Biochemist: The target is a carboxypeptidase regulatory-like domain-containing protein from a Planctomycetaceae bacterium: MRRILNVTMLASGLLFLSLGCEPPSNAPELGEVTGVVTLDGEPLTDATVQFDPDSAIRSQGQTDKSGRYELLYQGKVKGAVLGRHIVMISKISEDSRYGHHEFLPERYWREPTLRREVKAGKNVINLELTSDPSPDSE

The starting binder is a nanobody: QVQLVESGGGLVRPGGSLRLSCAASGSISSFPVLGWYRQAPGKQRELVARIIGESSTNYADSVKGRFTISRDNAKNAVYLQMNSLKPEDTAVYYCNAYNPFNRSDDYWGQGTQVTVSS

Here is the predicted structure of the unmutated complex.
Amino acid sequence: MRRILNVTMLASGLLFLSLGCEPPSNAPELGEVTGVVTLDGEPLTDATVQFDPDSAIRSQGQTDKSGRYELLYQGKVKGAVLGRHIVMISKISEDSRYGHHEFLPERYWREPTLRREVKAGKNVINLELTSDPSPDSE
Amino acid sequence: QVQLVESGGGLVRPGGSLRLSCAASGSISSFPVLGWYRQAPGKQRELVARIIGESSTNYADSVKGRFTISRDNAKNAVYLQMNSLKPEDTAVYYCNAYNPFNRSDDYWGQGTQVTVSS
């Protein structure tokens, strides 16, 4: 019995060696991003916040019942790549009788105008949206 | 609900041209961002070009002046015209779209291989 267990352990070790062919690339440096989204001064709940950088894959998060969000890169790692981002916010109606409808003005999701920079370390980025056709909601 | 299918990849000599197409199974007229990404072996996926809204475009510095992104809402298609191709452009090219009606992840195509070689 003891000799059989040792052979099994050695075979498992060899299996790990066959999986060691990962690409030699650096992950991008990320800055952590959190904040609060408001619409006309009220917390915007259950909305998607998307930070779309000029060079790499976007990060996104969902606002909670207090309007707070945290960005995840590739759905797993806290943060977003450093540098400039186009910021999009969308909130979709979930009423299946009327289909899916975008809740926010088009300047936040169809024709996004918000820009933010992500720096190394922690970033607190609040997004103060308006429902009026105002050109600036920062 | 939207499926993206890339086509037009292949083998081309340096200095040549290719036109990539991305066909969508549904309407793209309301999509805020459509784009092309690429991934070479051993590298991370990178942005090549995107259209923001109807006409605002961004390009990676390495492709400016050589590549042109366009959208055709009537055909539900996104294009990438690639001119003056270089060996460094060799990669799998992916179409990407954000759909505000679906709260899941971004939509990605399966990719199309572009190989620039003598």
């Amino acid at each position: 019995m003891r000799r059989i267990l040792n052979v099994t352990m050695l075979a498992s070790g060899l299996l790990f060696l066959s999986l060691g062919c990962e690409p030699p690339s650096n992950a991008p440096e990320l800055g952590e991003v959190t904040g609060v989204v408001t619409l006309d001064g009220e917390p915007l709940t259950d909305a998607t916040v998307q930070f779309d950088p000029d060079s790499a894959i976007r990060s996104q998060g969902q606002t909670d019942k207090s309007g707070r969000y945290e960005l995840l890169y590739q759905g797993k790692v806290k943060g977003a790549v450093l540098g400039r981002h186009i910021v999009m916010i969308s909130k979709i109606s979930e009423d299946s009788r009327y289909g899916h409808h975008e809740f926010l003005p088009e300047r936040y999701w169809r024709e996004p105008t918000l820009r933010r920079e992500v720096k190394a370390g922690k970033n607190v980025i609040n997004l103060e949206l308006t429902s009026d056709p105002s050109p600036d909601s920062e | 609900q939207v499926q993206l299918v890339e086509s037009g990849g292949g083998l081309v000599r340096p200095g040549g041209s290719l036109r990539l197409s991305c066909a969508a199974s549904g309407s793209i007229s309301s999509f805020p961002v459509l784009g092309w990404y690429r991934q070479a072996p051993g590298k991370q996926r990178e942005l090549v070009a995107r259209i923001i809204g109807e006409s605002s475009t961004n390009y990676a510095d390495s492709v400016k002046g050589r590549f042109t992104i366009s959208r055709d809402n009537a055909k539900n298609a996104v294009y990438l015209q690639m001119n003056s191709l270089k060996p460094e452009d060799t990669a799998v090219y992916y179409c990407n779209a954000y759909n505000p009606f679906n709260r899941s992840d971004d939509y990605w195509g399966q990719g199309t291989q572009v190989t620039v070689s003598s």

Numbering is sequential along each chain, with no antibody scheme. Where do they meet?

Structural biologist: On a set of target strands and neighboring loops. The binder's framework rests against target N26 to P28, D54, S55 and I57, while CDR1 touches target M88 and W109. In CDR2, R50 pairs with target D52 and D54, and in CDR3, D106 pairs with target R58. All structures and binding outcomes here are computational estimates, and none has been measured.

Biochemist: Is the F101H variant a stronger binder than the starting sequence?

Structural biologist: Yes, it is predicted to be stronger. In CDR3, F101 lies against target H100. The histidine instead contacts target I92, E102 and W109 and hydrogen-bonds to S90 and E102, so a smaller, polar ring probably fits better here. This becomes the parent sequence, on which further changes are made.

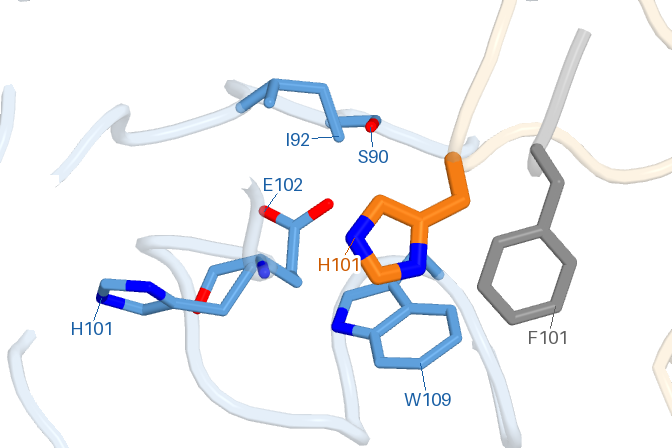
F101H near target S90, I92, H101, E102 and W109, with the old binder overlaid on the new pose, the old side chain gray, the new one orange and target residues blue. Here and below, any dashes link polar atoms that lie close in one sampled model; the text follows the consensus of the predictions, so the two can differ.

Biochemist: Should I prioritize R50E with I52F when choosing which binders to make?

Structural biologist: No, predicted binding falls sharply. In the parent's CDR2, R50 forms salt bridges with target D52 and D54, and I52 nestles against target I86 and P112. The variant cannot be placed reliably. Glutamate may repel the aspartates, and phenylalanine may be too bulky, but the effects cannot be separated.

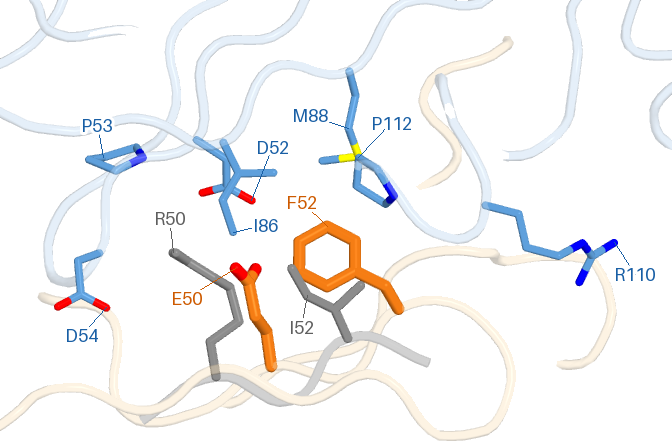
R50E and I52F with target D52, P53, D54, I86 and P112.

Biochemist: Good or bad for binding: F31E with R103S?

Structural biologist: Good, by the prediction. F31 in CDR1 has no steady partner, whereas glutamate forms a salt bridge with target R110. In CDR3, R103S trades a hydrogen bond to target Q62 for one from its backbone to target Q60. The binder also shifts, and its R50 loses the bridge to target D54. Either change could drive the gain, and both enter the parent sequence.

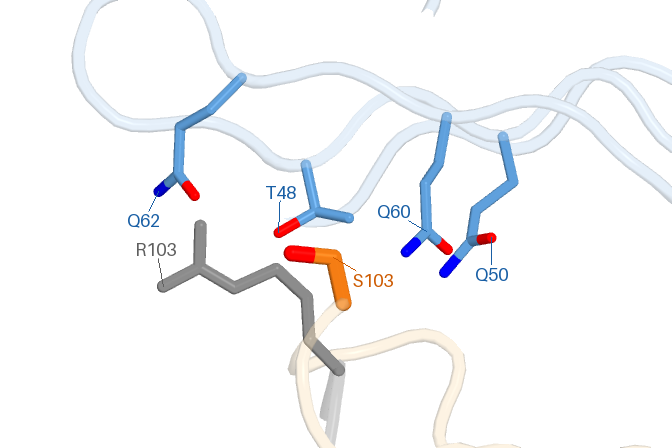
R103S with target T48, Q50, Q60 and Q62.

Biochemist: Does H101F with S103G reduce binding to the target?

Structural biologist: Yes, it greatly reduces predicted binding, and no dependable pose emerges. Phenylalanine cannot make the side-chain hydrogen bonds that binder H101 offers target S90 and E102, and glycine may loosen CDR3 where it meets target Q60. The parent sequence stays.

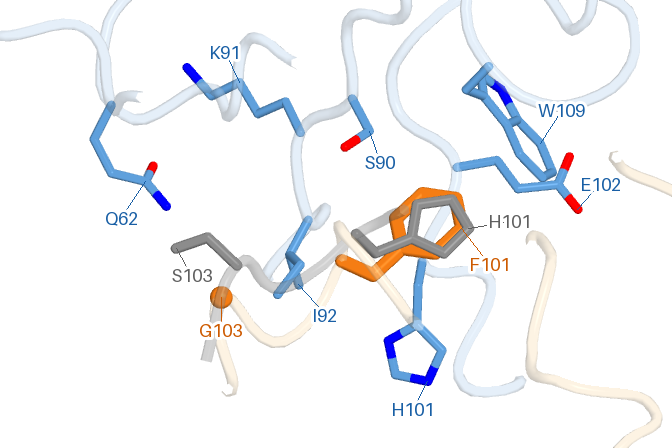
H101F and S103G with target Q62, S90, I92, E102 and W109.

Biochemist: If I52A and S56G went into the binder, would the complex be more or less stable?

Structural biologist: Much less stable, as modelled. Binder I52 covers a hydrophobic patch of target I86, M88 and P112, while S56, also in CDR2, only grazes target E111. Neither replacement keeps a steady contact. Alanine is probably too short for the patch, though glycine may also unsettle the loop.

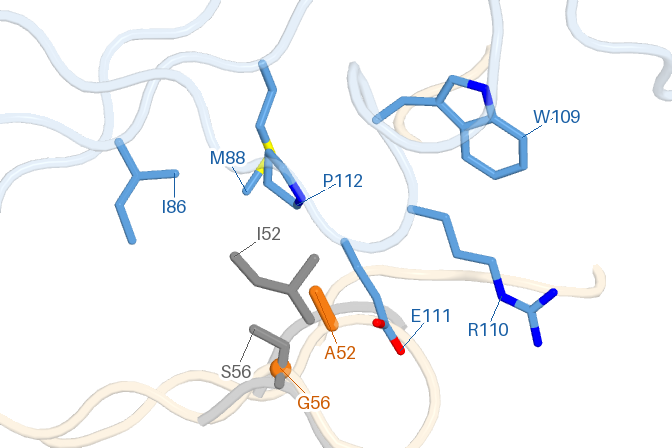
I52A and S56G with target I86, M88, E111 and P112.

Biochemist: Is the Y98W variant a stronger binder than the parent sequence?

Structural biologist: No, it is predicted to be weaker. Either ring at this CDR3 position lies against target Q50, R58 and M88, but only tyrosine hydrogen-bonds to target D52. That suggests the hydroxyl matters, and extra aromatic surface does not compensate.

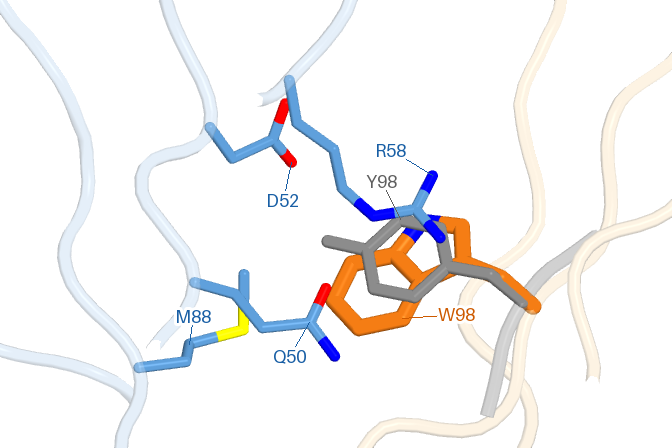
Y98W with target Q50, D52, R58 and M88.

Biochemist: Should I prioritize I52T with S56D?

Structural biologist: No, expected binding drops steeply. With the variant's placement uncertain, I can only reason from the parent. Threonine offers less nonpolar surface to target I86, M88 and P112, and aspartate would put a negative charge near target E111.

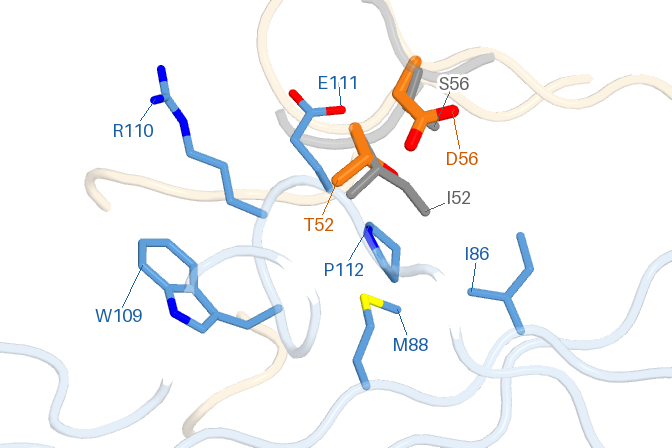
I52T and S56D overlaid on the parent's pose, with target I86, M88, E111 and P112.

Biochemist: Good or bad for binding: R50H with I52D?

Structural biologist: Very bad, in the prediction. Binder R50 pairs with target D52 and hydrogen-bonds to the backbone of target P53, while I52 covers the hydrophobic patch. Both replacements lose steady contact, and the binder moves. Histidine likely lacks the reach and charge, and aspartate is costly to bury against nonpolar residues.

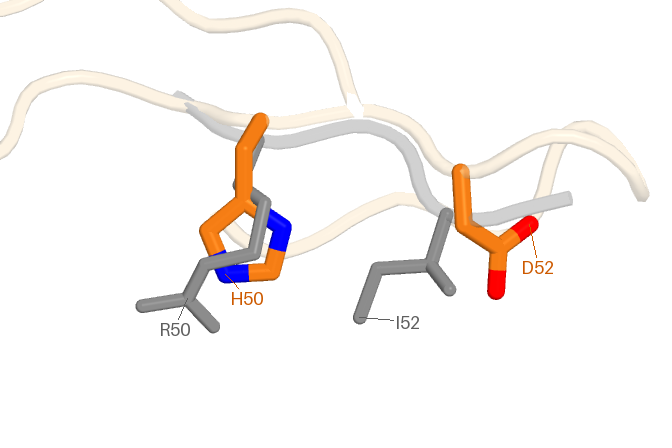
R50H and I52D, with the old binder overlaid on the new pose.

Biochemist: Does S56G with N58K reduce binding?

Structural biologist: Yes, computed binding is far weaker. N58 in CDR2 only brushes target I86, whereas lysine forms a salt bridge with target D54 and hydrogen-bonds to the backbone of target P53. But the pose changes, binder R50 loses its own bond to that backbone, and G56 leaves target E111. Lysine may displace R50, although S56G could also be responsible.

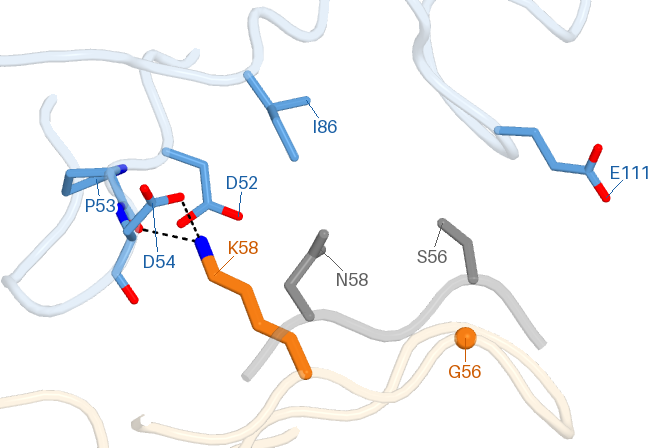
S56G and N58K with target D52, P53, D54, I86 and E111.

Biochemist: With S30H and H101K, would the complex be more or less stable?

Structural biologist: Less stable, by the prediction. Position 30 in CDR1 has no lasting contact either way. Binder K101 lies against target I92, E102 and W109 but lacks histidine's hydrogen bonds to S90 and E102. A positive charge near that glutamate seems no substitute for the ring, though S30H may contribute.

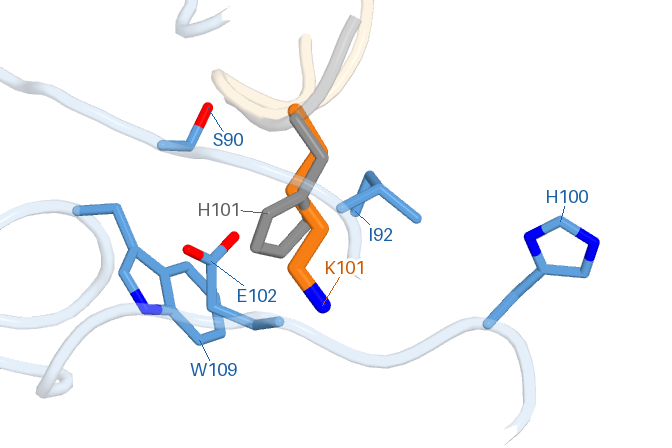
H101K with target S90, I92, H100, E102 and W109.

Biochemist: Is the variant with N99Y and P100V a stronger binder than the parent sequence?

Structural biologist: Yes, it is predicted to be stronger, and both changes are carried forward. Position 99 only skims target Q50, before and after. Where P100 makes glancing contacts, valine settles against target M88, S90 and W109 and bonds through its backbone to Q50.

The backbones of binder H101 and N102 also gain hydrogen bonds to target T48 and Q50, respectively, although H101 gives up those to target S90 and E102. Removing proline frees a backbone NH and may let CDR3 lie better along the strands, but neither change is isolated.

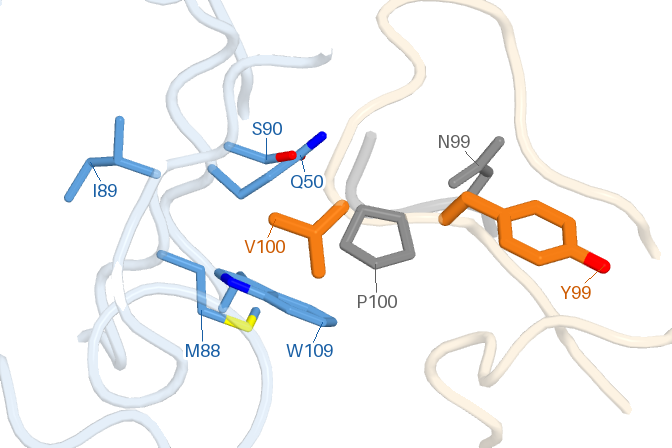
N99Y and P100V with target Q50, M88, I89, S90 and W109.

Biochemist: Should I prioritize D105P?

Structural biologist: There is no particular reason to, as predicted binding is about unchanged. D105 in CDR3 has no steady partner, and proline only grazes target R58. Nearby backbone bonds are both gained and lost, perhaps cancelling out. The parent sequence keeps D105.

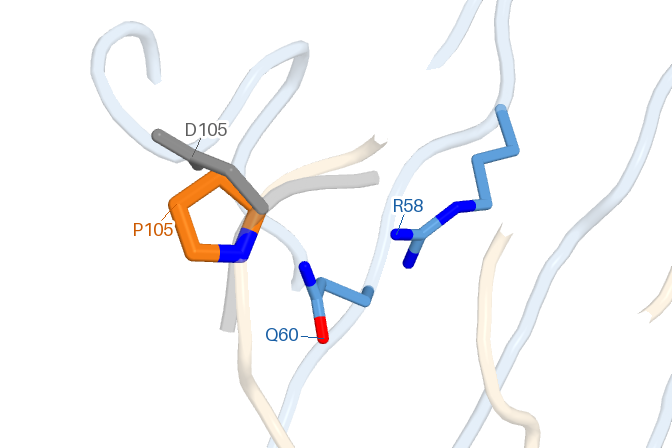
D105P with target R58 and Q60.

Biochemist: Good or bad for binding: S56G with Y98G?

Structural biologist: Very bad, as modelled. Binder G98 hardly reaches target Q50 and R58 and loses tyrosine's bond to target D52, while G56 loses a light touch on target E111. The binder shifts, breaking the bridge from its E31 to target R110. The missing ring is a plausible cause, but S56G again clouds the comparison.

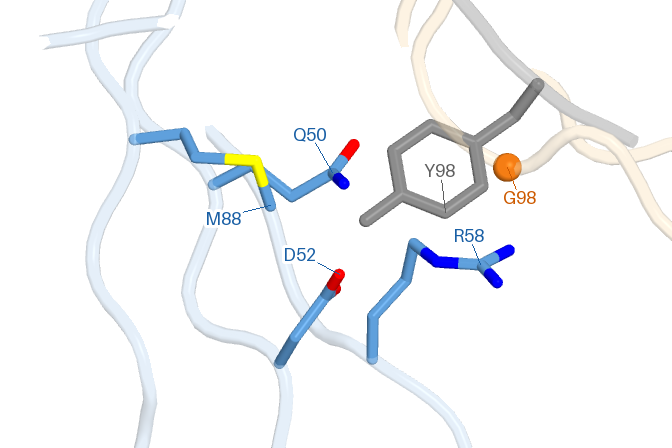
Y98G with target Q50, D52, R58 and M88.

Biochemist: Does R50Y with D106K reduce binding?

Structural biologist: Yes, predicted binding falls heavily, with no trustworthy pose. The changes remove the binder's salt-bridge partners for target D52 and R58, and lysine may repel that arginine. Either loss could matter.

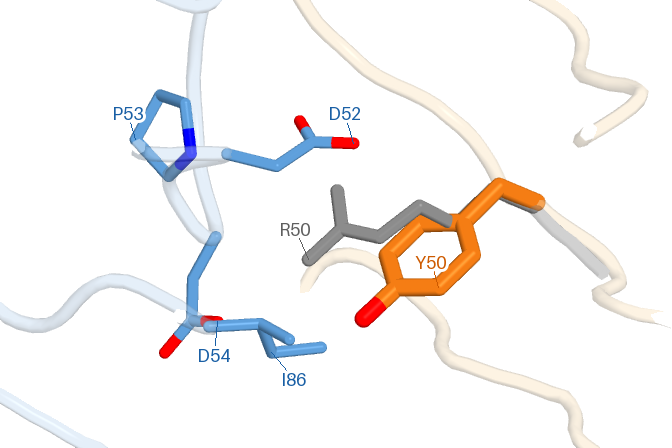
R50Y overlaid on the parent's pose, with target D52, P53, D54 and I86.

Biochemist: Would N102A with S104G make the complex more or less stable?

Structural biologist: About equally stable, in the prediction. These CDR3 positions hydrogen-bond to target Q50 and Q60 through their backbones, and both bonds survive, which probably explains the tolerance. The parent sequence stays.

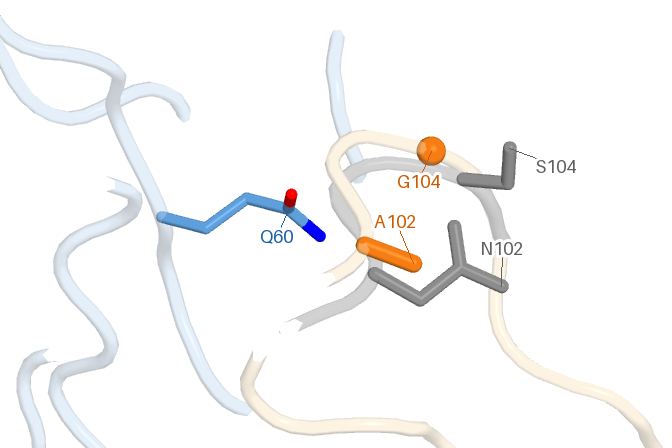
N102A and S104G with target Q60.

Biochemist: Is the variant with Y98K and S103T a stronger binder?

Structural biologist: No, it is predicted to be far weaker. Binder K98 touches target D52 and R58 but loses tyrosine's hydrogen bond to D52 and its contact with target Q50. Its charge may sit poorly beside R58. Binder T103 keeps the backbone bond to target Q60 but loses serine's bond to Q62, and binder E31 loses its salt bridge. Both changes may contribute.

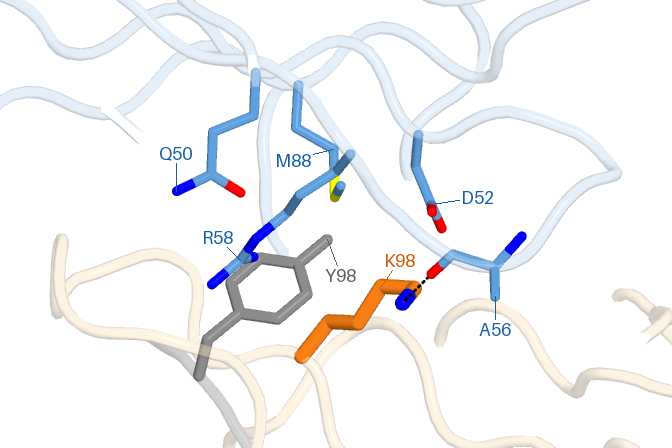
Y98K with target Q50, D52, A56, R58 and M88.

Biochemist: Should I prioritize S104G alone?

Structural biologist: There is no particular reason to, since expected binding holds. Glycine preserves the backbone bond to target Q60, so the serine side chain appears dispensable. The change is not carried forward.

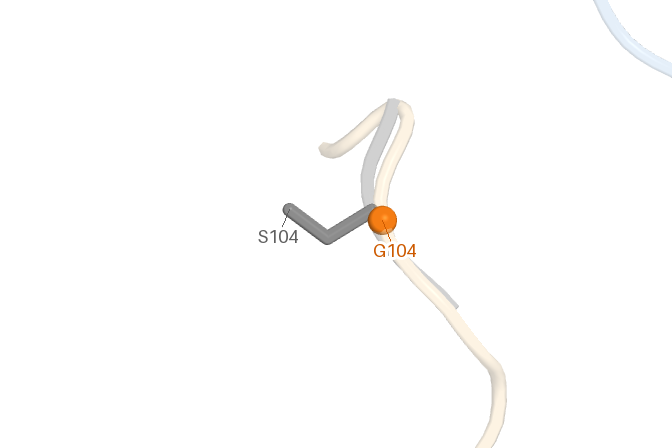
S104G in close-up.

Biochemist: Which design is best overall?

Structural biologist: The one carrying F31E, N99Y, P100V, F101H and R103S. Its interface is confidently modelled, and it is predicted to bind far better than the start: QVQLVESGGGLVRPGGSLRLSCAASGSISSEPVLGWYRQAPGKQRELVARIIGESSTNYADSVKGRFTISRDNAKNAVYLQMNSLKPEDTAVYYCNAYYVHNSSDDYWGQGTQVTVSS

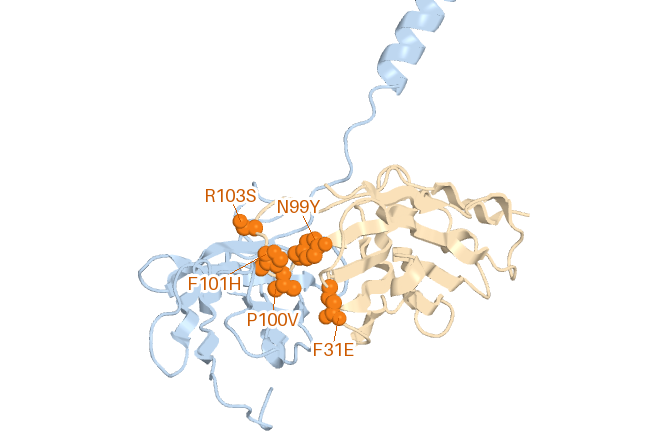
The whole final complex, with the target pale blue, the binder pale orange and side chains that differ from the start as orange spheres.

Biochemist: What does this target want from a binder?

Structural biologist: The predictions favor matched charges around a hydrophobic patch. Binder R50 pairs with target D52, binder D106 with target R58, and binder E31 and E54 with target R110. The binder's branched, nonpolar I52 and V100 cover target I86, M88, W109 and P112, while its framework holds the target loops around N26 and I57.

In CDR3, they favor tyrosine at 98 for its ring and hydroxyl, histidine at 101, and a backbone free to hydrogen-bond with target T48, Q50 and Q60. Single changes support the preferences at 98 and 101, while the others rest on paired changes or contacts alone. Binder positions 102, 104 and 105 tolerate the replacements tried.

The predictions disfavor replacing binder R50 or I52, putting tryptophan, glycine or lysine at 98, and reversing the charge at 106. S56G also deserves caution: it never appears alone, but every variant containing it is predicted to bind far worse.